Side-chain changes in a minibinder against a PhzF family isomerase

The target is a PhzF family phenazine biosynthesis isomerase from Microbacterium.

Target sequence: MSEIEHWTAFSDDPAGGNPAGVVRTAEGWSDERMQRTATDLGYAESAFATTDEDGTRRIRYFSPIAEVPFCGHATVATAAALAEREGDGRFVFETAVGGIEIETRSDDQGRLVSFTSVEPGAAELTPQTLDDLLALLGIDRDVLHPSYPPALAYGGNWHPLIVLAERSVFDAFTFDPGAARRLLDENGWPATIIVLWPESDTLWHARNIFPVGTVAEDPATGAAAAATGGYLRSRGLAPRRIRIRQGAHVGRPSVLDVDVTETGGIVVSGRAVRIR

Starting minibinder sequence: RKEKAKELIKEYPNSEVLKAMLGYTVEEIEKVMENLEKSGVPSSLRILEEMKYYYEEVKEVLES

Predicted complex (target, then binder):
């Protein structure tokens, strides 16, 4: 019997994190059934896993309107659901974007799920693009963190990345979503704007801004955490582990742990738990 | 209709939501938006708001 499960990723609290629907056993499901299920669930993404006759595991991801090629938090949720039934270990999931390696382990804090990103990257923003981003956010250059210059960061998608010096500015900024969409489209950036505030060298706060709508922010963004790790590596700050807190501004506090590796992909880790 | 859809996609080339909407009927779009609004799931509100953002332009294309 196929069960529809409800999980949240990047939280040990059902009220936090980024929720996803999970179907662990979607063998024989039609595309229409997967889409209808995702539409009815209403989560931003839901994952549908199958195991082929040769043992290959596959995940497909659906938003309420369309199939999407990949979703990091839904992958974390799926891995947690599988590990709950099968035990902790290493999973490889075949997806539309290729094979994704996931590791699960448990400690006295519960289950932890880790994935390794693609090779990260970093690049400079043009002065014009930086000015446009600052105008979008309604902030001046003098509130930018002096030690962490703005950049483009890659952890699977390119993100503009801005580091603020003051928590009060980080908490208070707002933006016009239509202007955000236009700016990101003009620059070919299909993903979030990353806005950070470092409370300390190892404790960071993130807001991940979507370019359209009045719902401004993702609760937890695994790809952005990977991109942040890549940015820090480019600044000479590897190896290092940081904790990123995200999602408080939308009522879903989340935690993403980032291992800023010296080579290869960035490792992003988080908790995942059932929602009911 | 196809030519107008292509022009709209060129205006917003990175929106997968827009591309998906153009493959539906107006009635189907409205039903998805209604379901999302009723669900009350905070993480899906960004998708609903993106659909609302494109809705009038998509409707014009689909009904042309």

All structures and effects here are computed rather than measured, with each effect resting on how a structure prediction model rates the interface.

1. The first design makes the change A20F in binder helix 2, where alanine rests against target I65. This is predicted to impair binding, so the starting design remains the current lead. The model cannot place the variant on the target with confidence. A plausible reason is that a phenyl ring needs more room than the methyl group occupies beside target I65.

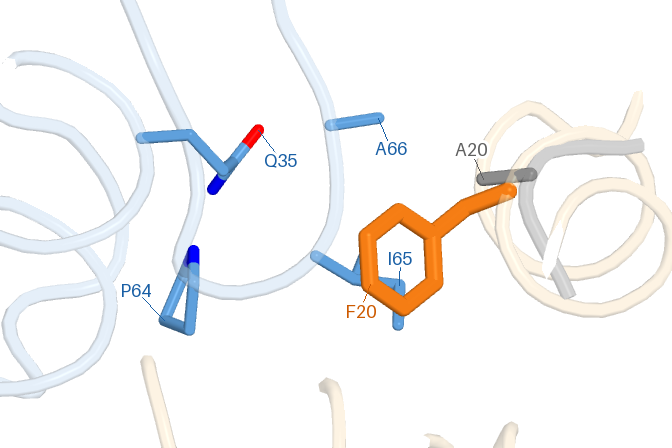
A20F, laid onto the earlier design's pose near target Q35, P64, I65 and A66, with the old side chain in gray, the new one in orange and target residues in blue. These views use one predicted model apiece and draw its polar contacts as dashes; only those that persist from model to model count as bonds in the text.

2. Y24V replaces a binder loop tyrosine that both lies against target I65 and hydrogen bonds to its backbone. The predicted effect is negative, and tyrosine stays. No reliable binding arrangement emerges. Valine has no hydroxyl, and its short, branched side chain may also fail to reach the target isoleucine.

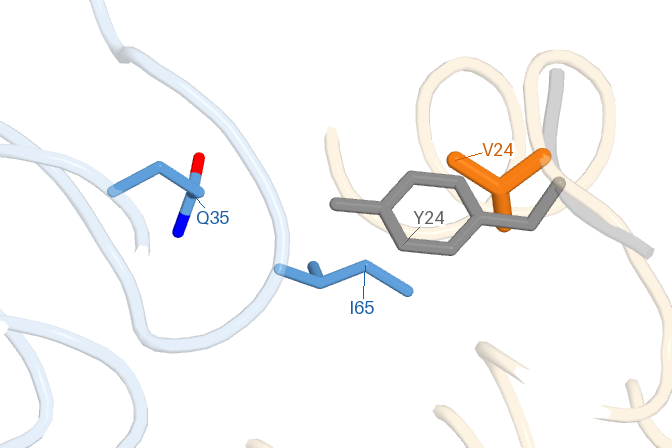
Y24V beside target Q35 and I65.

3. In binder helix 1, E11H changes a glutamate that only grazes target D185. The design is predicted to diminish binding and is set aside. Its placement is uncertain, and so marginal an original contact does not explain the result.

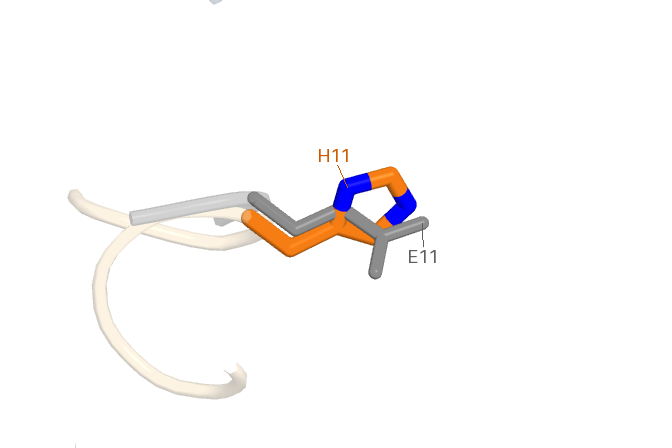
E11H, with no target residue near enough to be drawn.

4. V32E and L36K come together in binder helix 3, where the valine touches target T39 and I65 and the leucine meets target P64. The pair is predicted to impair binding, and neither change is kept. The model finds no convincing complex. Both changes put a charge against a largely nonpolar patch, which probably makes shedding water costly, though this design cannot separate their effects.

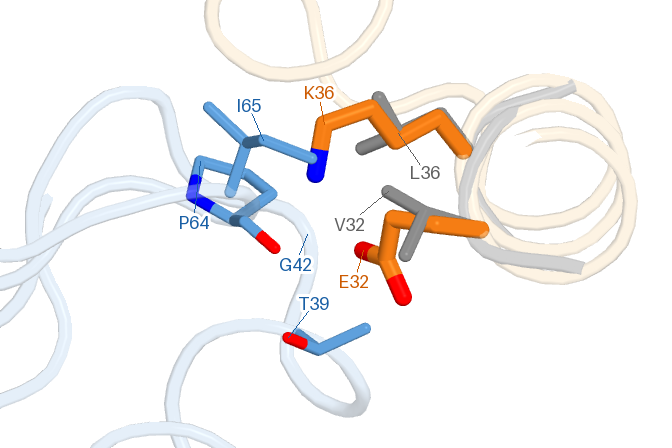
V32E and L36K, superimposed on the earlier design's pose, with target T39, G42, P64 and I65.

5. A20L is paired with Y53L. Binder A20 sits against target I65, while Y53 in binder helix 4 only brushes target G178, R182 and V212. The predicted effect is negative, leaving the current lead in place. The new contacts cannot be read reliably. Crowding at binder position 20 would fit both this result and A20F, but losing the tyrosine may also matter.

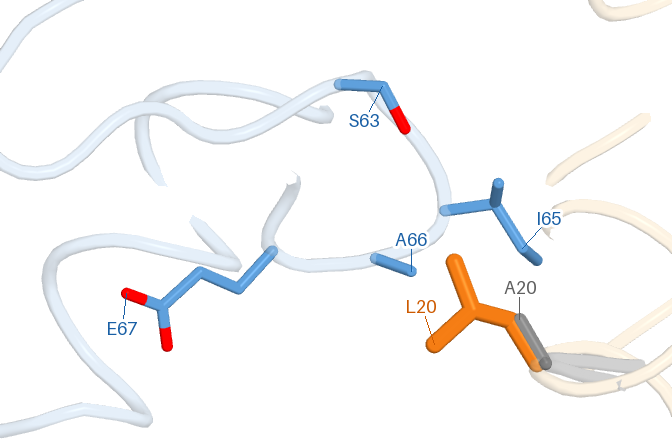
A20L, overlaid on the earlier design's pose, near target S63, I65, A66 and E67.

6. Early in binder helix 4, S44I replaces a serine that hydrogen bonds to the backbone of target G42 and touches target Y43. The change is predicted to diminish binding and is dropped. The variant has no well-defined position on the target. An isoleucine side chain cannot make that hydrogen bond, and its bulk may hold the helix away from the target loop.

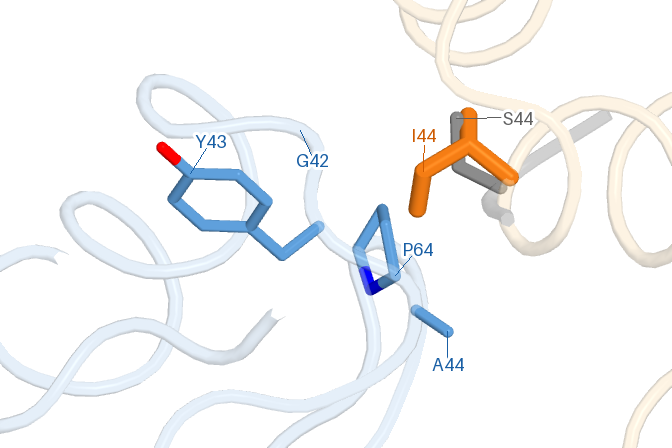
S44I with target G42, Y43, A44 and P64.

7. S43L changes the neighboring binder serine, which makes light contact with target N18, P19 and A44. Binding is predicted to suffer, so serine is retained. The model leaves the docking unresolved. One reading is that a lightly touching residue can still occupy a confined, partly polar space that does not suit leucine.

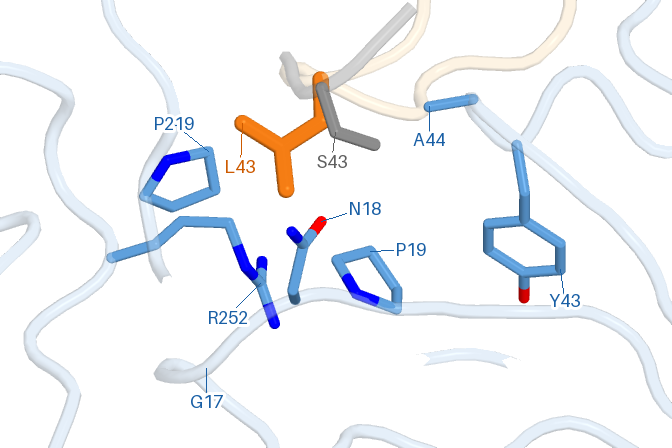
S43L among target residues including N18, P19, A44 and P219.

8. V41D alters the binder loop before helix 4, where valine lies against target G42 and Y43. The predicted effect is negative, and the current lead stands. No trustworthy complex is obtained. Aspartate is close to valine in size, so the likelier problem is partial burial of a charge where a nonpolar group sat.

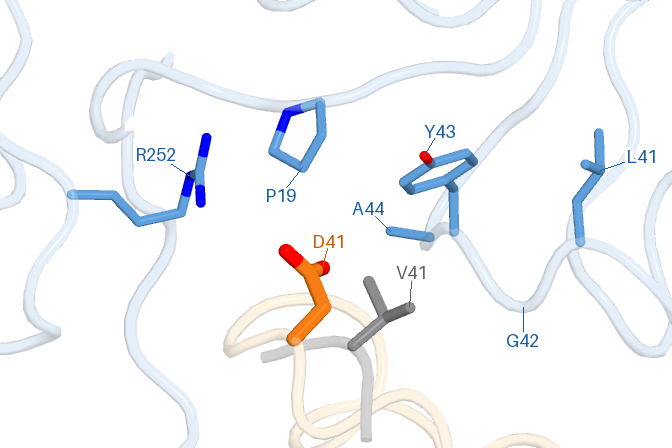
V41D near target residues including P19, G42, Y43 and R252.

9. Two binder prolines change in P13H and P42F. The first, in a loop, contacts target D185, and the second, at the start of helix 4, just reaches target V215. Together the changes are predicted to impair binding, and both prolines stay. The binding geometry is uncertain. Proline restricts the backbone, so either lost rigidity or added bulk could be responsible, at either position.

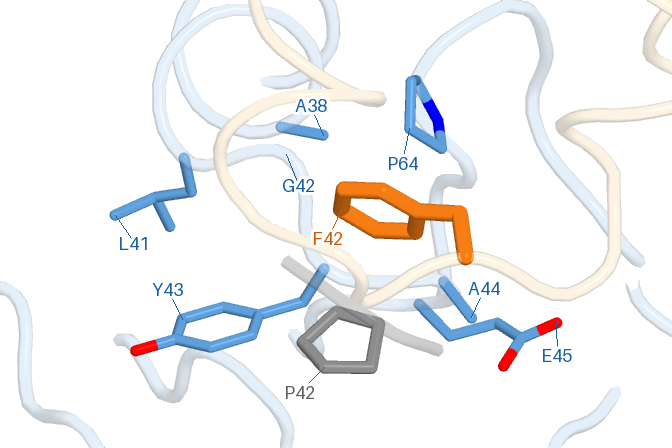
P42F, placed on the earlier design's pose, with target residues including G42, Y43, A44 and E45.

10. L36K is now made alone, replacing the binder leucine that rests on target P64. It is predicted to diminish binding and is not carried forward. The model again cannot settle on a placement. The lysine is therefore unfavorable even without V32E, probably because a proline ring offers nonpolar surface and nothing to balance a charge.

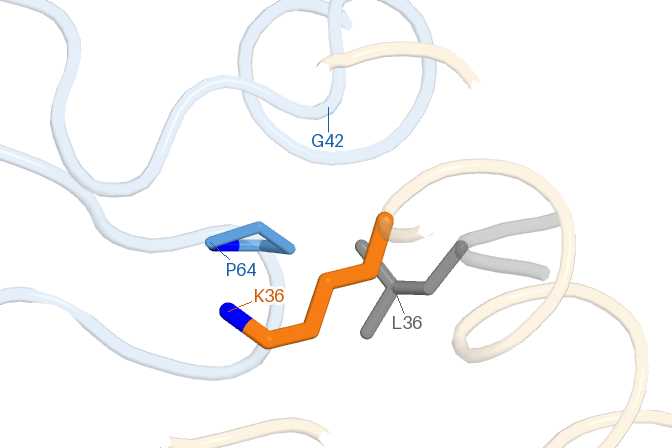
L36K, laid over the earlier design's pose, beside target G42 and P64.

11. Y24L is combined with I47L. Binder Y24 touches target I65 and hydrogen bonds to its backbone, while I47 in binder helix 4 contacts target A44 and P64. The design is predicted to improve binding and becomes the current lead. Binder L24 still meets target I65, without the hydrogen bond, and binder L47 rests on target P64. Elsewhere, binder N35 gains a hydrogen bond to the backbone of target T39, and binder S39 and V41 gain contacts with target G42 and P19, respectively. Binder R46 loses its salt bridge to target E45. The leucines may let the binder settle more closely against this surface, though neither can take the credit alone. The tyrosine's hydrogen bond is dispensable in this setting, which suggests that short reach is part of the trouble with Y24V.

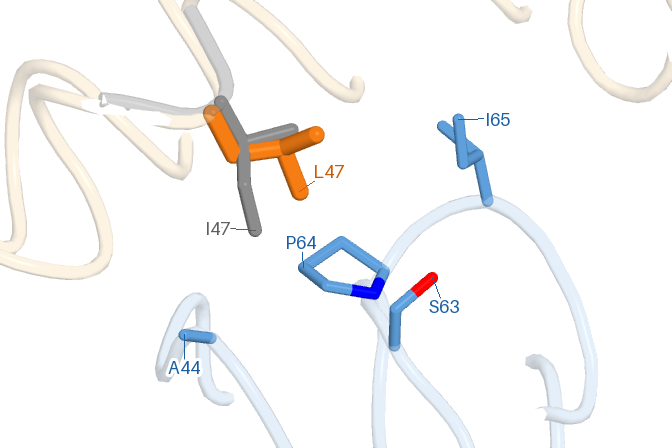
I47L with target A44, S63, P64 and I65.

12. L36R and S44N are made together. In the current lead, binder L36 touches target G42 and P64, and binder S44 hydrogen bonds to the backbone of target G42 and A44. The predicted effect is strongly negative, and both changes are discarded. No dependable arrangement is found. Arginine may carry the same charge penalty as lysine, and asparagine, though polar, may be too large for the serine's place. Their separate shares are unknown.

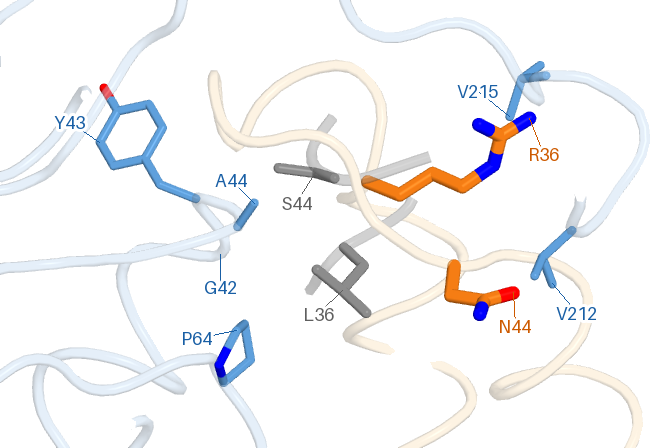
S44N and L36R, superimposed on the earlier design's pose, near target residues including G42, Y43, A44 and P64.

13. R46L replaces an arginine in binder helix 4 that, in the current lead, lies against target F210 and forms a salt bridge with target D218. This single change is predicted to boost binding greatly and joins Y24L and I47L in the current lead. The leucine contacts target F210, A216 and D218. Binder N14 now reaches target G188 and binder E50 reaches target F210, while binder L36 loses contact with target G42. The site probably favors a compact nonpolar group beside the aromatic ring. A salt bridge does not always repay the cost of stripping water from a long, flexible side chain and holding it still.

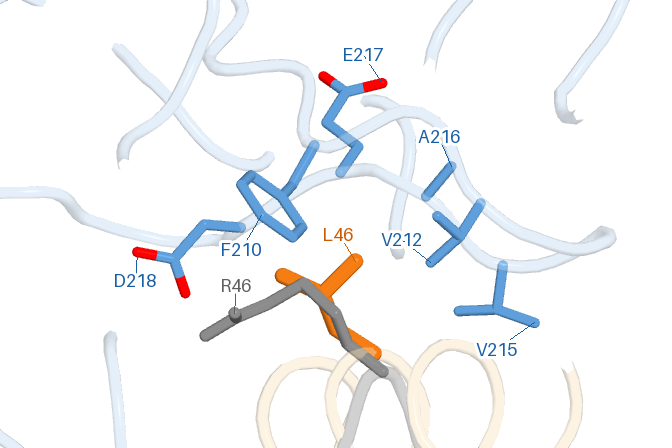
R46L among target residues including F210, V212, A216 and D218.

14. S43K is paired with L46F. Binder S43 now hydrogen bonds to target N18 and touches target P219, and binder L46 sits against target F210, A216 and D218. The design is predicted to impair binding severely, so the current lead is unchanged. The model gives no credible placement. Lysine may overfill binder position 43, as suggested for leucine, and a rigid ring may fit binder position 46 poorly, but neither change is isolated.

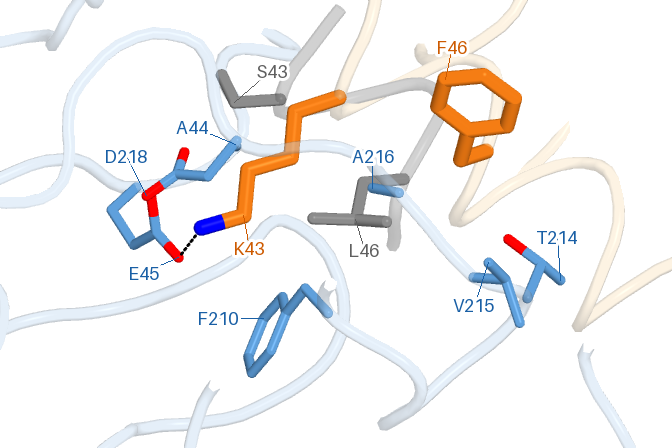
L46F and S43K with target residues including A44, E45, F210, A216 and D218.

15. In binder helix 3, S39V replaces a serine that touches target G42 and hydrogen bonds to its backbone. The predicted effect is positive, and the change enters the current lead. Valine lies against target G42 and Y43, and binder N35 gains a hydrogen bond to the backbone of target D40. Binder V32 and L36 lose contact with target P64, as does binder V41 with target Y43. Better nonpolar cover of the target loop, together with the new hydrogen bond, seems to outweigh these losses and that of the serine's hydroxyl.

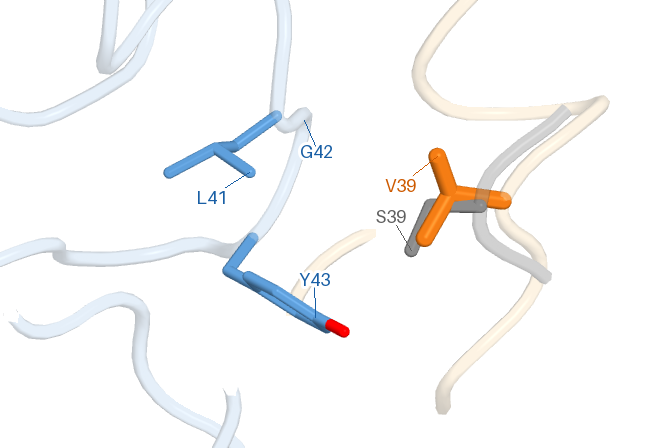
S39V beside target L41, G42 and Y43.

16. Y12W changes a binder loop tyrosine that only skims target D185. The predicted effect is about neutral, and the current lead keeps its tyrosine. Tryptophan both rests against target D185 and hydrogen bonds to it. These contacts may add little because they lie at the edge of the interface, where water can serve as an equally good partner.

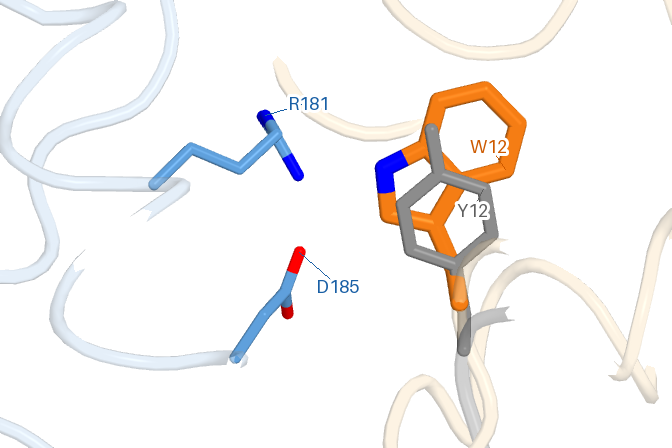
Y12W with target R181 and D185.

The best design overall is design 15, which carries Y24L, S39V, R46L and I47L. It is predicted to bind far better than the starting design, and its interface is modelled with confidence.

Final minibinder sequence: RKEKAKELIKEYPNSEVLKAMLGLTVEEIEKVMENLEKVGVPSSLLLLEEMKYYYEEVKEVLES

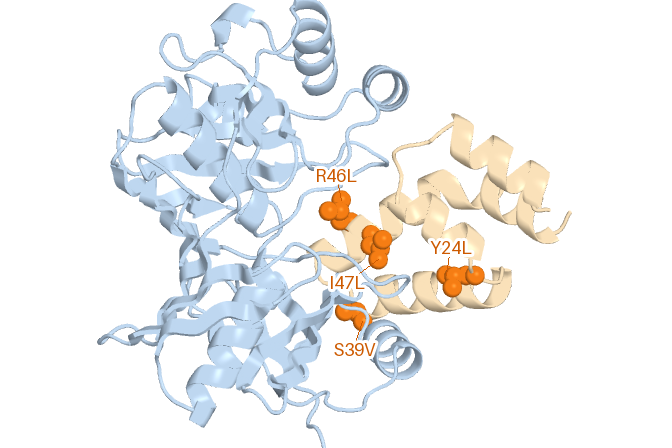
The whole final complex, with the target in pale blue, the binder in pale orange and the side chains that differ from the start as orange spheres.

The predictions favor a binder that covers target P64 and I65 with nonpolar side chains of well-matched size. Binder A20, L24, V32 and M51 gather around the isoleucine, and binder L47 meets the proline. Alanine is preferred to phenylalanine at binder position 20, and the leucines at 24 and 47 are supported as a pair. At a second patch, around target F210 and A216, leucine is strongly preferred to arginine at binder position 46, even at the cost of a salt bridge. Binder E50 also contacts this patch, though no alternative to it is tested.

Around target G42 and Y43, the predictions favor aliphatic side chains interspersed with compact hydrogen bond partners. Binder L36 and V39 cover this loop, and binder V41 rests on nearby target P19. Binder N35 bonds to the backbone of target T39 and D40, binder S44 to the backbone of target G42, and binder S43 to target N18.

On the binder, the predictions argue against a positive charge at position 36, a negative charge at 41, valine at 24, histidine at 11, and larger side chains in place of the serines at 43 and 44. Glutamate at 32, phenylalanine at 46, leucine at 53 and replacement of the prolines at 13 and 42 appear only in unfavorable combinations, so the case against each is less certain.